# Designing a minibinder for an OmpR/PhoB-type domain

The target is an OmpR/PhoB-type domain-containing protein from Chloroflexota.

Target sequence: MTTAPHAIRFDPATGSLHVDGRSTLLTGIEKRLVALFFERLGEAVTHQEIRQKIWGESWSGGDEALRVAINRLRKKFEGNQRKPEILVSVRGVGYRMVGYISR

Starting binder: MEDIDDLLDELEKILGSPERKEFVRSIRSEIRREIEADPKGKISESLALRFMNWLEDNEGPAGIPARFMARIDDALEEKIEQ

All structures and binding changes here are computer predictions, not laboratory measurements.

## Mutant 1

Would glutamine in place of the binder's Glu45 be a step backward?

Result: No, the prediction is more like standing still, so the starting design remains the current lead. Both side chains rest against the target's Leu25 from binder helix 3. They have similar length, which suggests that this contact does not need the charge.

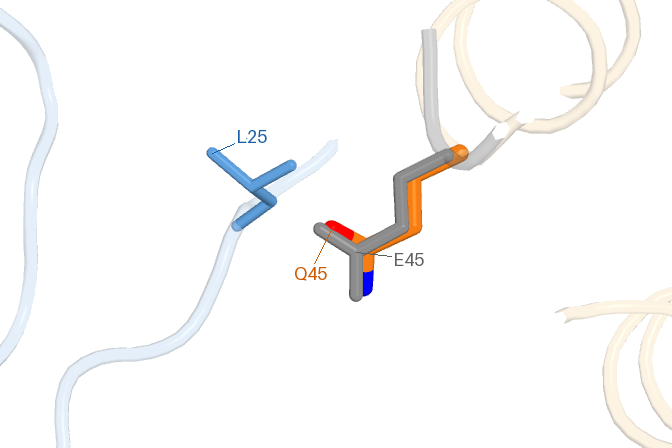
Glutamine in place of Glu45 beside the target's Leu25, with the old side chain gray, the new one orange and target residues blue. Here and below, any dashes link polar atoms that lie close in one sampled model; the text counts only contacts that most of the models share.

## Mutant 2

Do aspartate in place of Glu45, isoleucine in place of Leu49, lysine in place of Glu56 and alanine in place of Asp73 together weaken the interaction?

Result: Yes, the predicted interaction weakens greatly, and no reliable binding arrangement emerges. In the current lead, Glu56 hydrogen-bonds to the target's Thr27 and Ile29 backbone, and both Glu56 and Asp73 form salt bridges with its Arg72. Lysine could repel that arginine, but no single edit can be blamed.

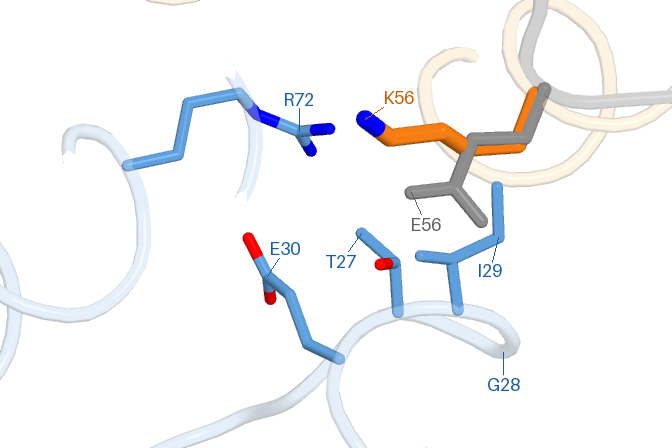
Lysine in place of Glu56, overlaid on the earlier pose, with the target's Thr27, Gly28, Ile29, Glu30 and Arg72.

## Mutant 3

What is the net effect on binding of glycine in place of Ala70?

Result: No net effect is predicted, and the current lead stays. Either residue, in binder helix 4, only grazes the target's Val68, so the methyl group seems dispensable. Elsewhere, the binder's Arg67 and Asp73 lose salt bridges, while its Glu56 gains a hydrogen bond to the target's Gly28 backbone.

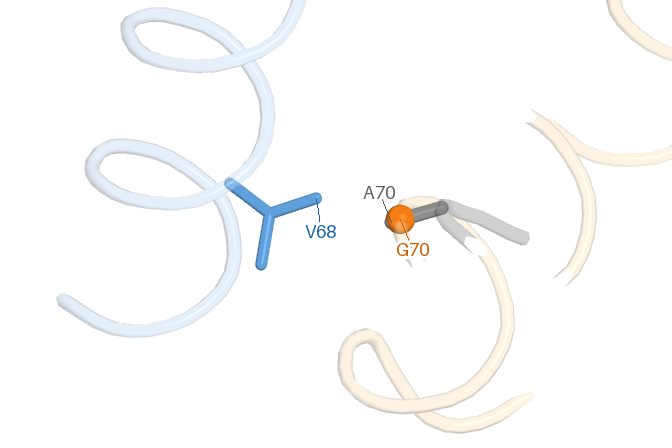
Glycine in place of Ala70, near the target's Val68.

## Mutant 4

How would you characterise binding with alanine in place of Glu45?

Result: Severely impaired, by prediction. Alanine loses the contact with the target's Leu25, and the binder shifts position. Since glutamine is tolerated, the likely requirement is a side chain long enough to reach the leucine.

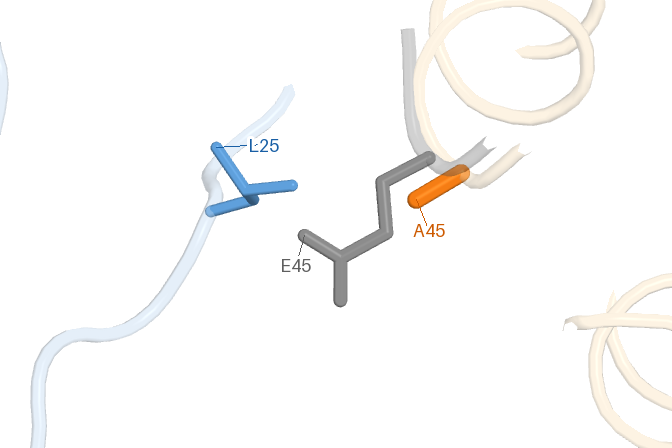
Alanine in place of Glu45, with the target's Leu25.

## Mutant 5

Would valine in place of Glu45, glutamate in place of Met52, leucine in place of Glu56 and phenylalanine in place of Ala66 be a step backward?

Result: Yes, predicted binding worsens sharply, and the binder cannot be placed with confidence. Leucine cannot make Glu56's hydrogen bonds, and phenylalanine adds bulk where Ala66 sits against the target's Ala65 and Val68. Either could matter, as could the other edits.

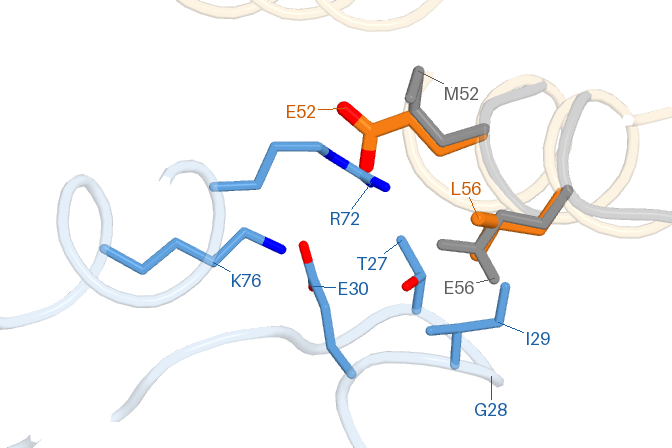
Leucine in place of Glu56 and glutamate in place of Met52, overlaid on the earlier pose, with the target's Thr27 to Glu30, Arg72 and Lys76.

## Mutant 6

Do alanine in place of Glu36, leucine in place of Glu59, proline in place of Ala66 and proline in place of Glu78 weaken the interaction?

Result: No, the predicted interaction tightens, and this mutant becomes the current lead with all four edits. Pro66 keeps alanine's contacts with the target's Ala65 and Val68 and adds its Glu64. In the binder's loop, Glu59 lies against the target's Trp59, whereas Leu59 only brushes that residue and the target's Ala65. Positions 36 and 78 make no lasting contact before or after.

The binder's Asp73 and Glu77 also gain salt bridges to the target's Lys75, while Glu56 loses its bridge to the target's Arg72. Proline's compact ring may suit its site, but the credit belongs to the set.

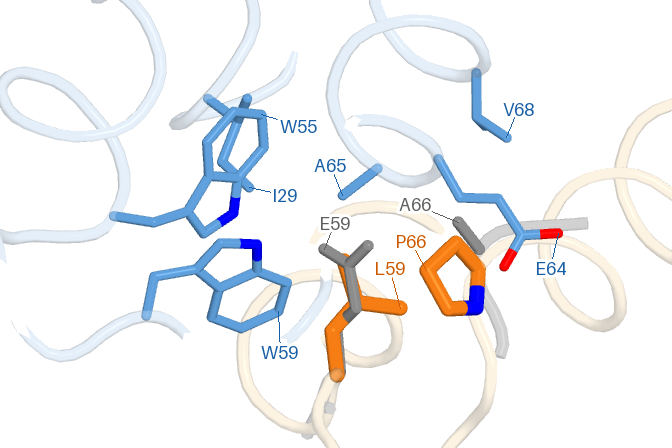
Proline in place of Ala66 and leucine in place of Glu59, with the target's Ile29, Trp55, Trp59, Glu64, Ala65 and Val68.

## Mutant 7

What is the net effect when the current lead takes glutamine in place of Leu49?

Result: A net loss in predicted binding. Leu49, in helix 3, lies across the target's Leu25, Leu26 and Thr27. Glutamine keeps the first and last contacts and hydrogen-bonds to the target's Leu26 backbone. That bond apparently does not repay putting a polar amide against a largely nonpolar patch.

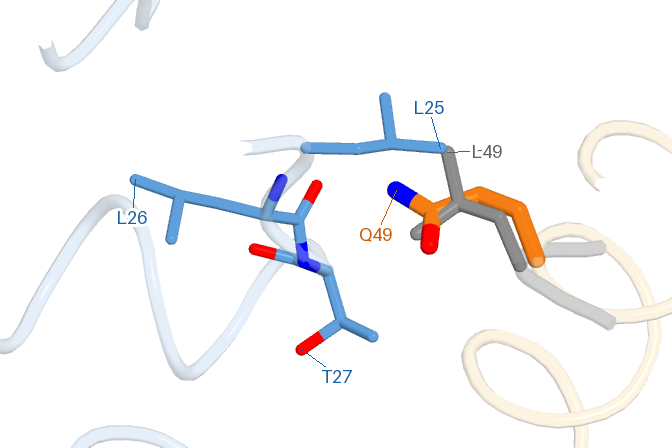
Glutamine in place of Leu49, with the target's Leu25, Leu26 and Thr27.

## Mutant 8

How does binding fare with valine in place of Leu49?

Result: It is predicted to be essentially unchanged, so Leu49 stays. Valine touches the target's Leu25 and Thr27 but not its Leu26, while the binder's Glu45 gains hydrogen bonds to the target's Thr24 and Leu25 backbone. Set beside glutamine, this suggests that nonpolar character matters more than exact size.

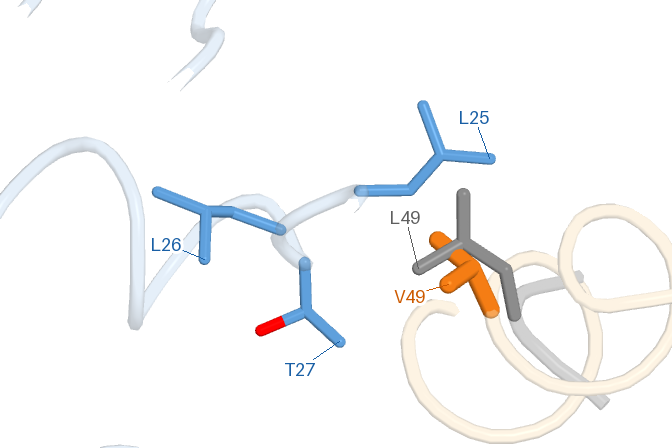
Valine in place of Leu49, with the target's Leu25, Leu26 and Thr27.

## Mutant 9

Would aspartate in place of Glu77 set the binder back?

Result: Yes, predicted binding worsens greatly. Glu77, in helix 4, forms a salt bridge with the target's Lys75. Aspartate has the same charge but is one carbon shorter and scarcely reaches the lysine. That one lost contact may not explain so large a drop.

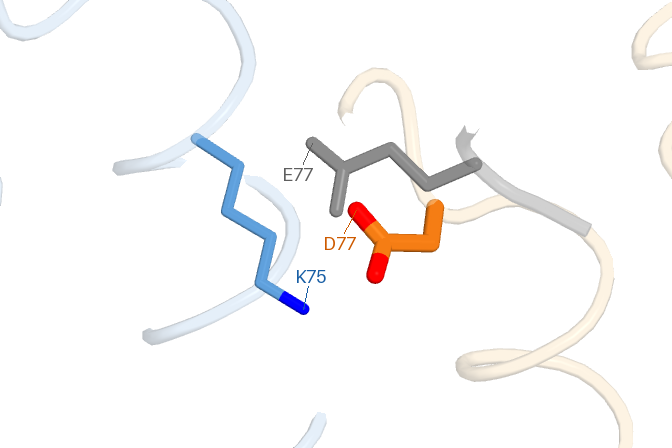
Aspartate in place of Glu77, with the target's Lys75.

## Mutant 10

Does leucine in place of Glu56 weaken the interaction?

Result: Yes, the predicted weakening is severe, with no dependable docking position. From helix 3, Glu56 nestles against the target's Thr27 and Ile29, hydrogen-bonding to the threonine and the isoleucine backbone. Leucine offers only nonpolar contact. Those bonds therefore appear to outweigh any repulsion from the target's nearby Glu30.

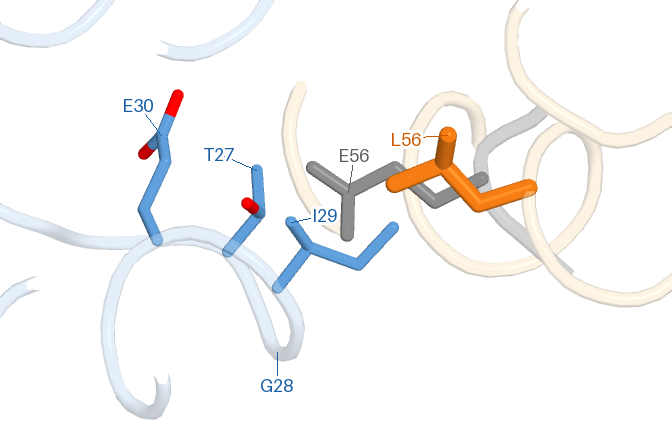
Leucine in place of Glu56, overlaid on the earlier pose, with the target's Thr27 to Glu30.

## Mutant 11

What is the net effect of leucine in place of Pro66?

Result: A large net loss is predicted, and the binder's placement becomes uncertain. Pro66, in helix 4, fits against the target's Glu64, Ala65 and Val68. Alanine also fits there in the starting design, so leucine is probably too bulky.

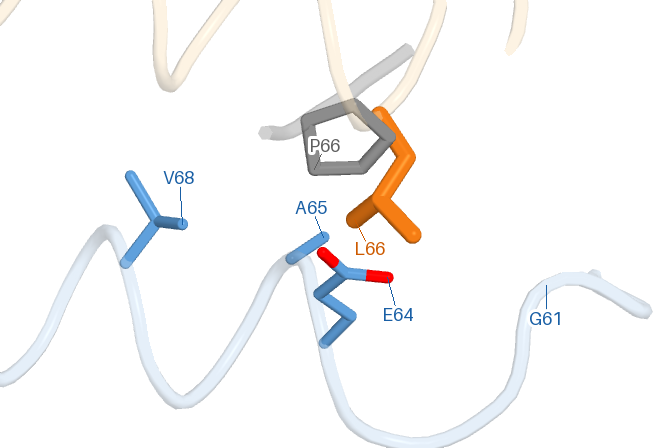
Leucine in place of Pro66, with the target's Gly61, Glu64, Ala65 and Val68.

## Mutant 12

How would you characterise binding with aspartate in place of Glu56?

Result: Greatly impaired, according to the prediction. Aspartate still touches the target's Ile29 but loses both hydrogen bonds and the contact with its Thr27. New packing between the binder's Leu59 and the target's Trp55 does not compensate. Charge alone seems insufficient without glutamate's reach.

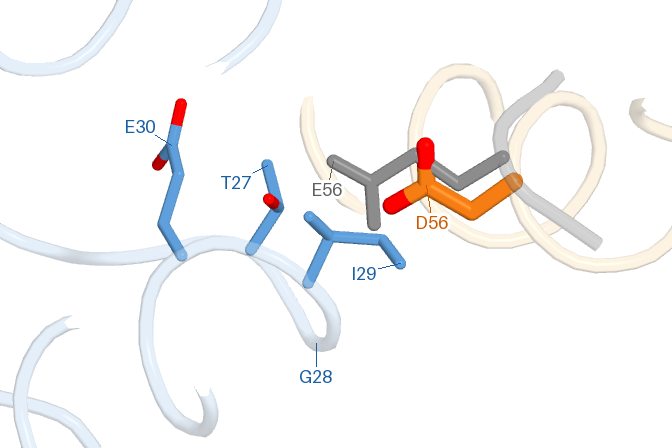
Aspartate in place of Glu56, with the target's Thr27 to Glu30.

## Mutant 13

Would valine in place of Ala70 be a step backward?

Result: Yes, predicted binding falls steeply, leaving no convincing complex. In the current lead, Ala70 sits against the target's Val68. Glycine's earlier neutral result suggests that this site accepts less bulk but has no room for a branched side chain.

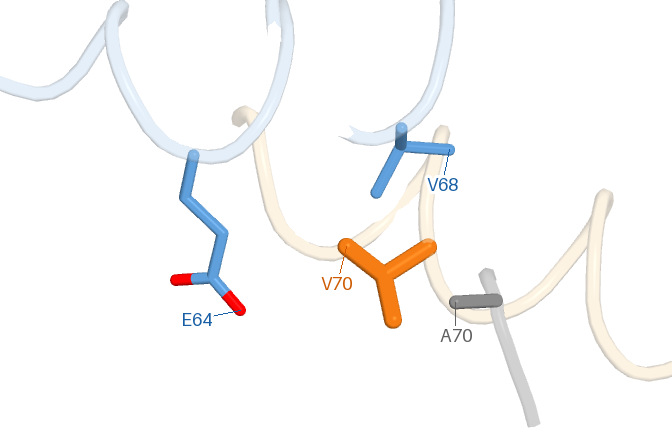
Valine in place of Ala70, with the target's Glu64 and Val68.

## Mutant 14

Do tyrosine in place of Met52, threonine in place of Pro61, aspartate in place of Met69 and arginine in place of Glu77 weaken the interaction?

Result: Yes, the predicted interaction is far weaker, with no trustworthy arrangement. In the current lead, both methionines lean on the target's Arg72, Pro61 skims its Ser60, and Glu77 pairs with its Lys75. Disturbed packing or repulsion between the new arginine and that lysine could contribute, but the effects cannot be separated.

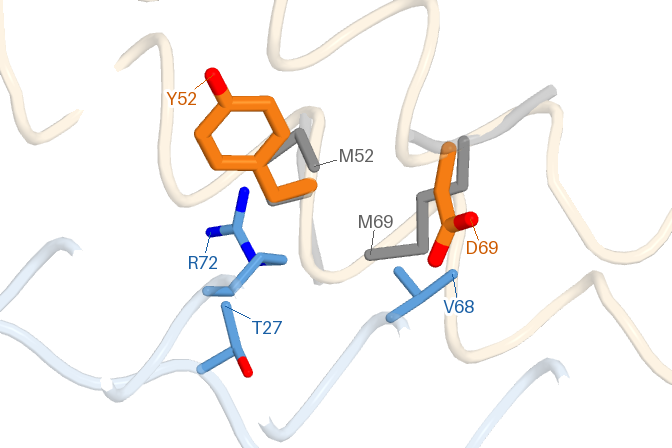
Tyrosine in place of Met52 and aspartate in place of Met69, overlaid on the earlier pose, with the target's Thr27, Val68 and Arg72.

## Mutant 15

What is the net effect of glycine in place of Asp73?

Result: A net gain in predicted binding, making this mutant the current lead. Asp73, in helix 4, presses against the target's Arg72 and forms salt bridges with it and Lys75. Glycine hardly touches the arginine. The binder's Glu77 also loses its salt bridge, and its Asn53 stops packing against the target's Thr27. The contacts do not explain the gain, but these salt bridges are evidently not essential to the prediction.

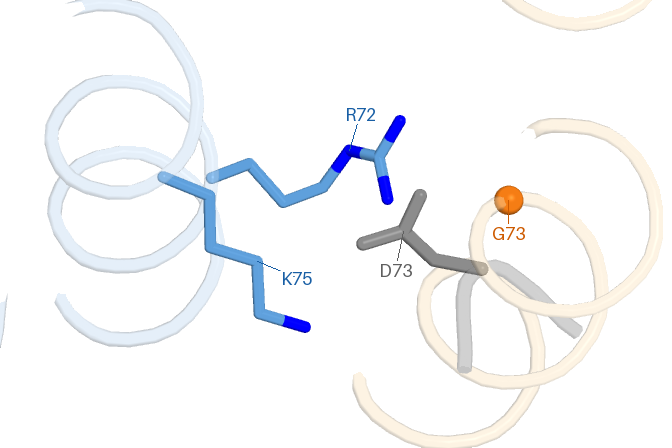
Glycine in place of Asp73, with the target's Arg72 and Lys75.

## Mutant 16

How does binding fare with glutamine in place of Leu49, aspartate in place of Asn53, glutamate in place of Leu59 and proline in place of Gly60?

Result: It is predicted to be badly impaired, with the binder's position unresolved. In the current lead, Leu49 covers the target's Leu25 and Thr27, Asn53 hydrogen-bonds to its Gly28 backbone, and Leu59 and Gly60 lightly touch its Trp59. Gln49 is unfavorable alone in an earlier lead, and proline restricts the loop's backbone, but each edit's share is unknown.

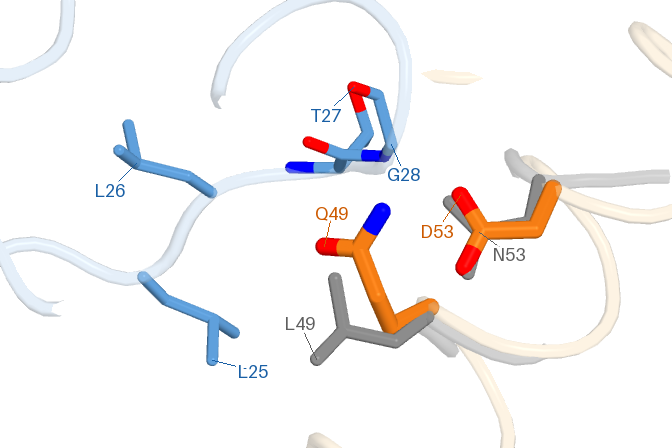
Glutamine in place of Leu49 and aspartate in place of Asn53, overlaid on the earlier pose, with the target's Leu25 to Gly28.

## Mutant 17

Would leucine in place of Pro66 be a step backward now that the binder carries Gly73?

Result: Yes, predicted binding again worsens sharply, with no credible placement. Pro66 still fits against the target's Glu64, Ala65 and Val68, and the repeated result supports a size limit there.

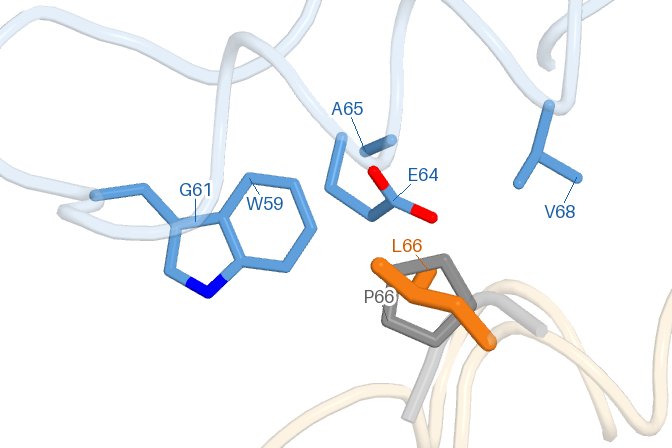
Leucine in place of Pro66, with the target's Trp59, Gly61, Glu64, Ala65 and Val68.

## What the predictions favor

Mutant 15 is the best design overall, carrying Ala36, Leu59, Pro66, Gly73 and Pro78. It has a confidently modelled interface and far better predicted binding than the start.

Final binder: MEDIDDLLDELEKILGSPERKEFVRSIRSEIRREIAADPKGKISESLALRFMNWLEDNLGPAGIPPRFMARIGDALEPKIEQ

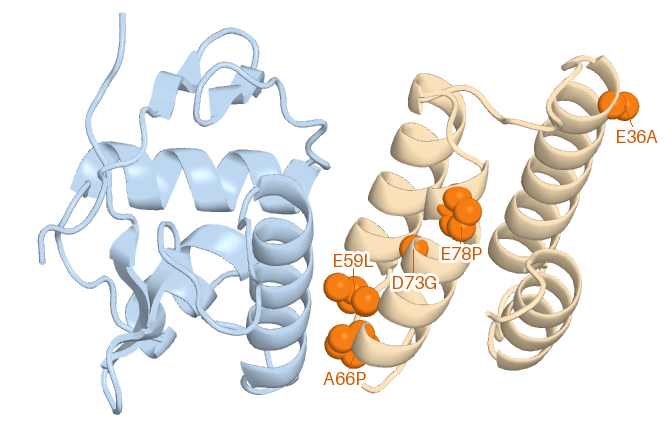
The final complex, with the target pale blue, the binder pale orange and side chains that differ from the start as orange spheres.

Binder helix 3 grips the target from Leu25 to Ile29. There the predictions favor a long side chain at binder position 45, either glutamate or glutamine, and a nonpolar one at 49, either leucine or valine. Glu56 appears to need both its length and its hydrogen bonds. The binder's Asn53 adds a bond to the target's Gly28 backbone, and its loop residue Pro61 meets the target's Gly61.

Along helix 4, the predictions favor compact residues: proline at 66 and alanine or glycine at 70, facing the target's Glu64, Ala65 and Val68, and glycine at 73 beside its Arg72. The binder's Arg67 and Asp74 form salt bridges with the target's Glu64 and Lys75, though neither is tested by an edit.

The predictions argue against alanine at binder position 45, glutamine at 49, leucine at 56, added bulk at 66 or 70, and shortening Glu56 or Glu77 to aspartate.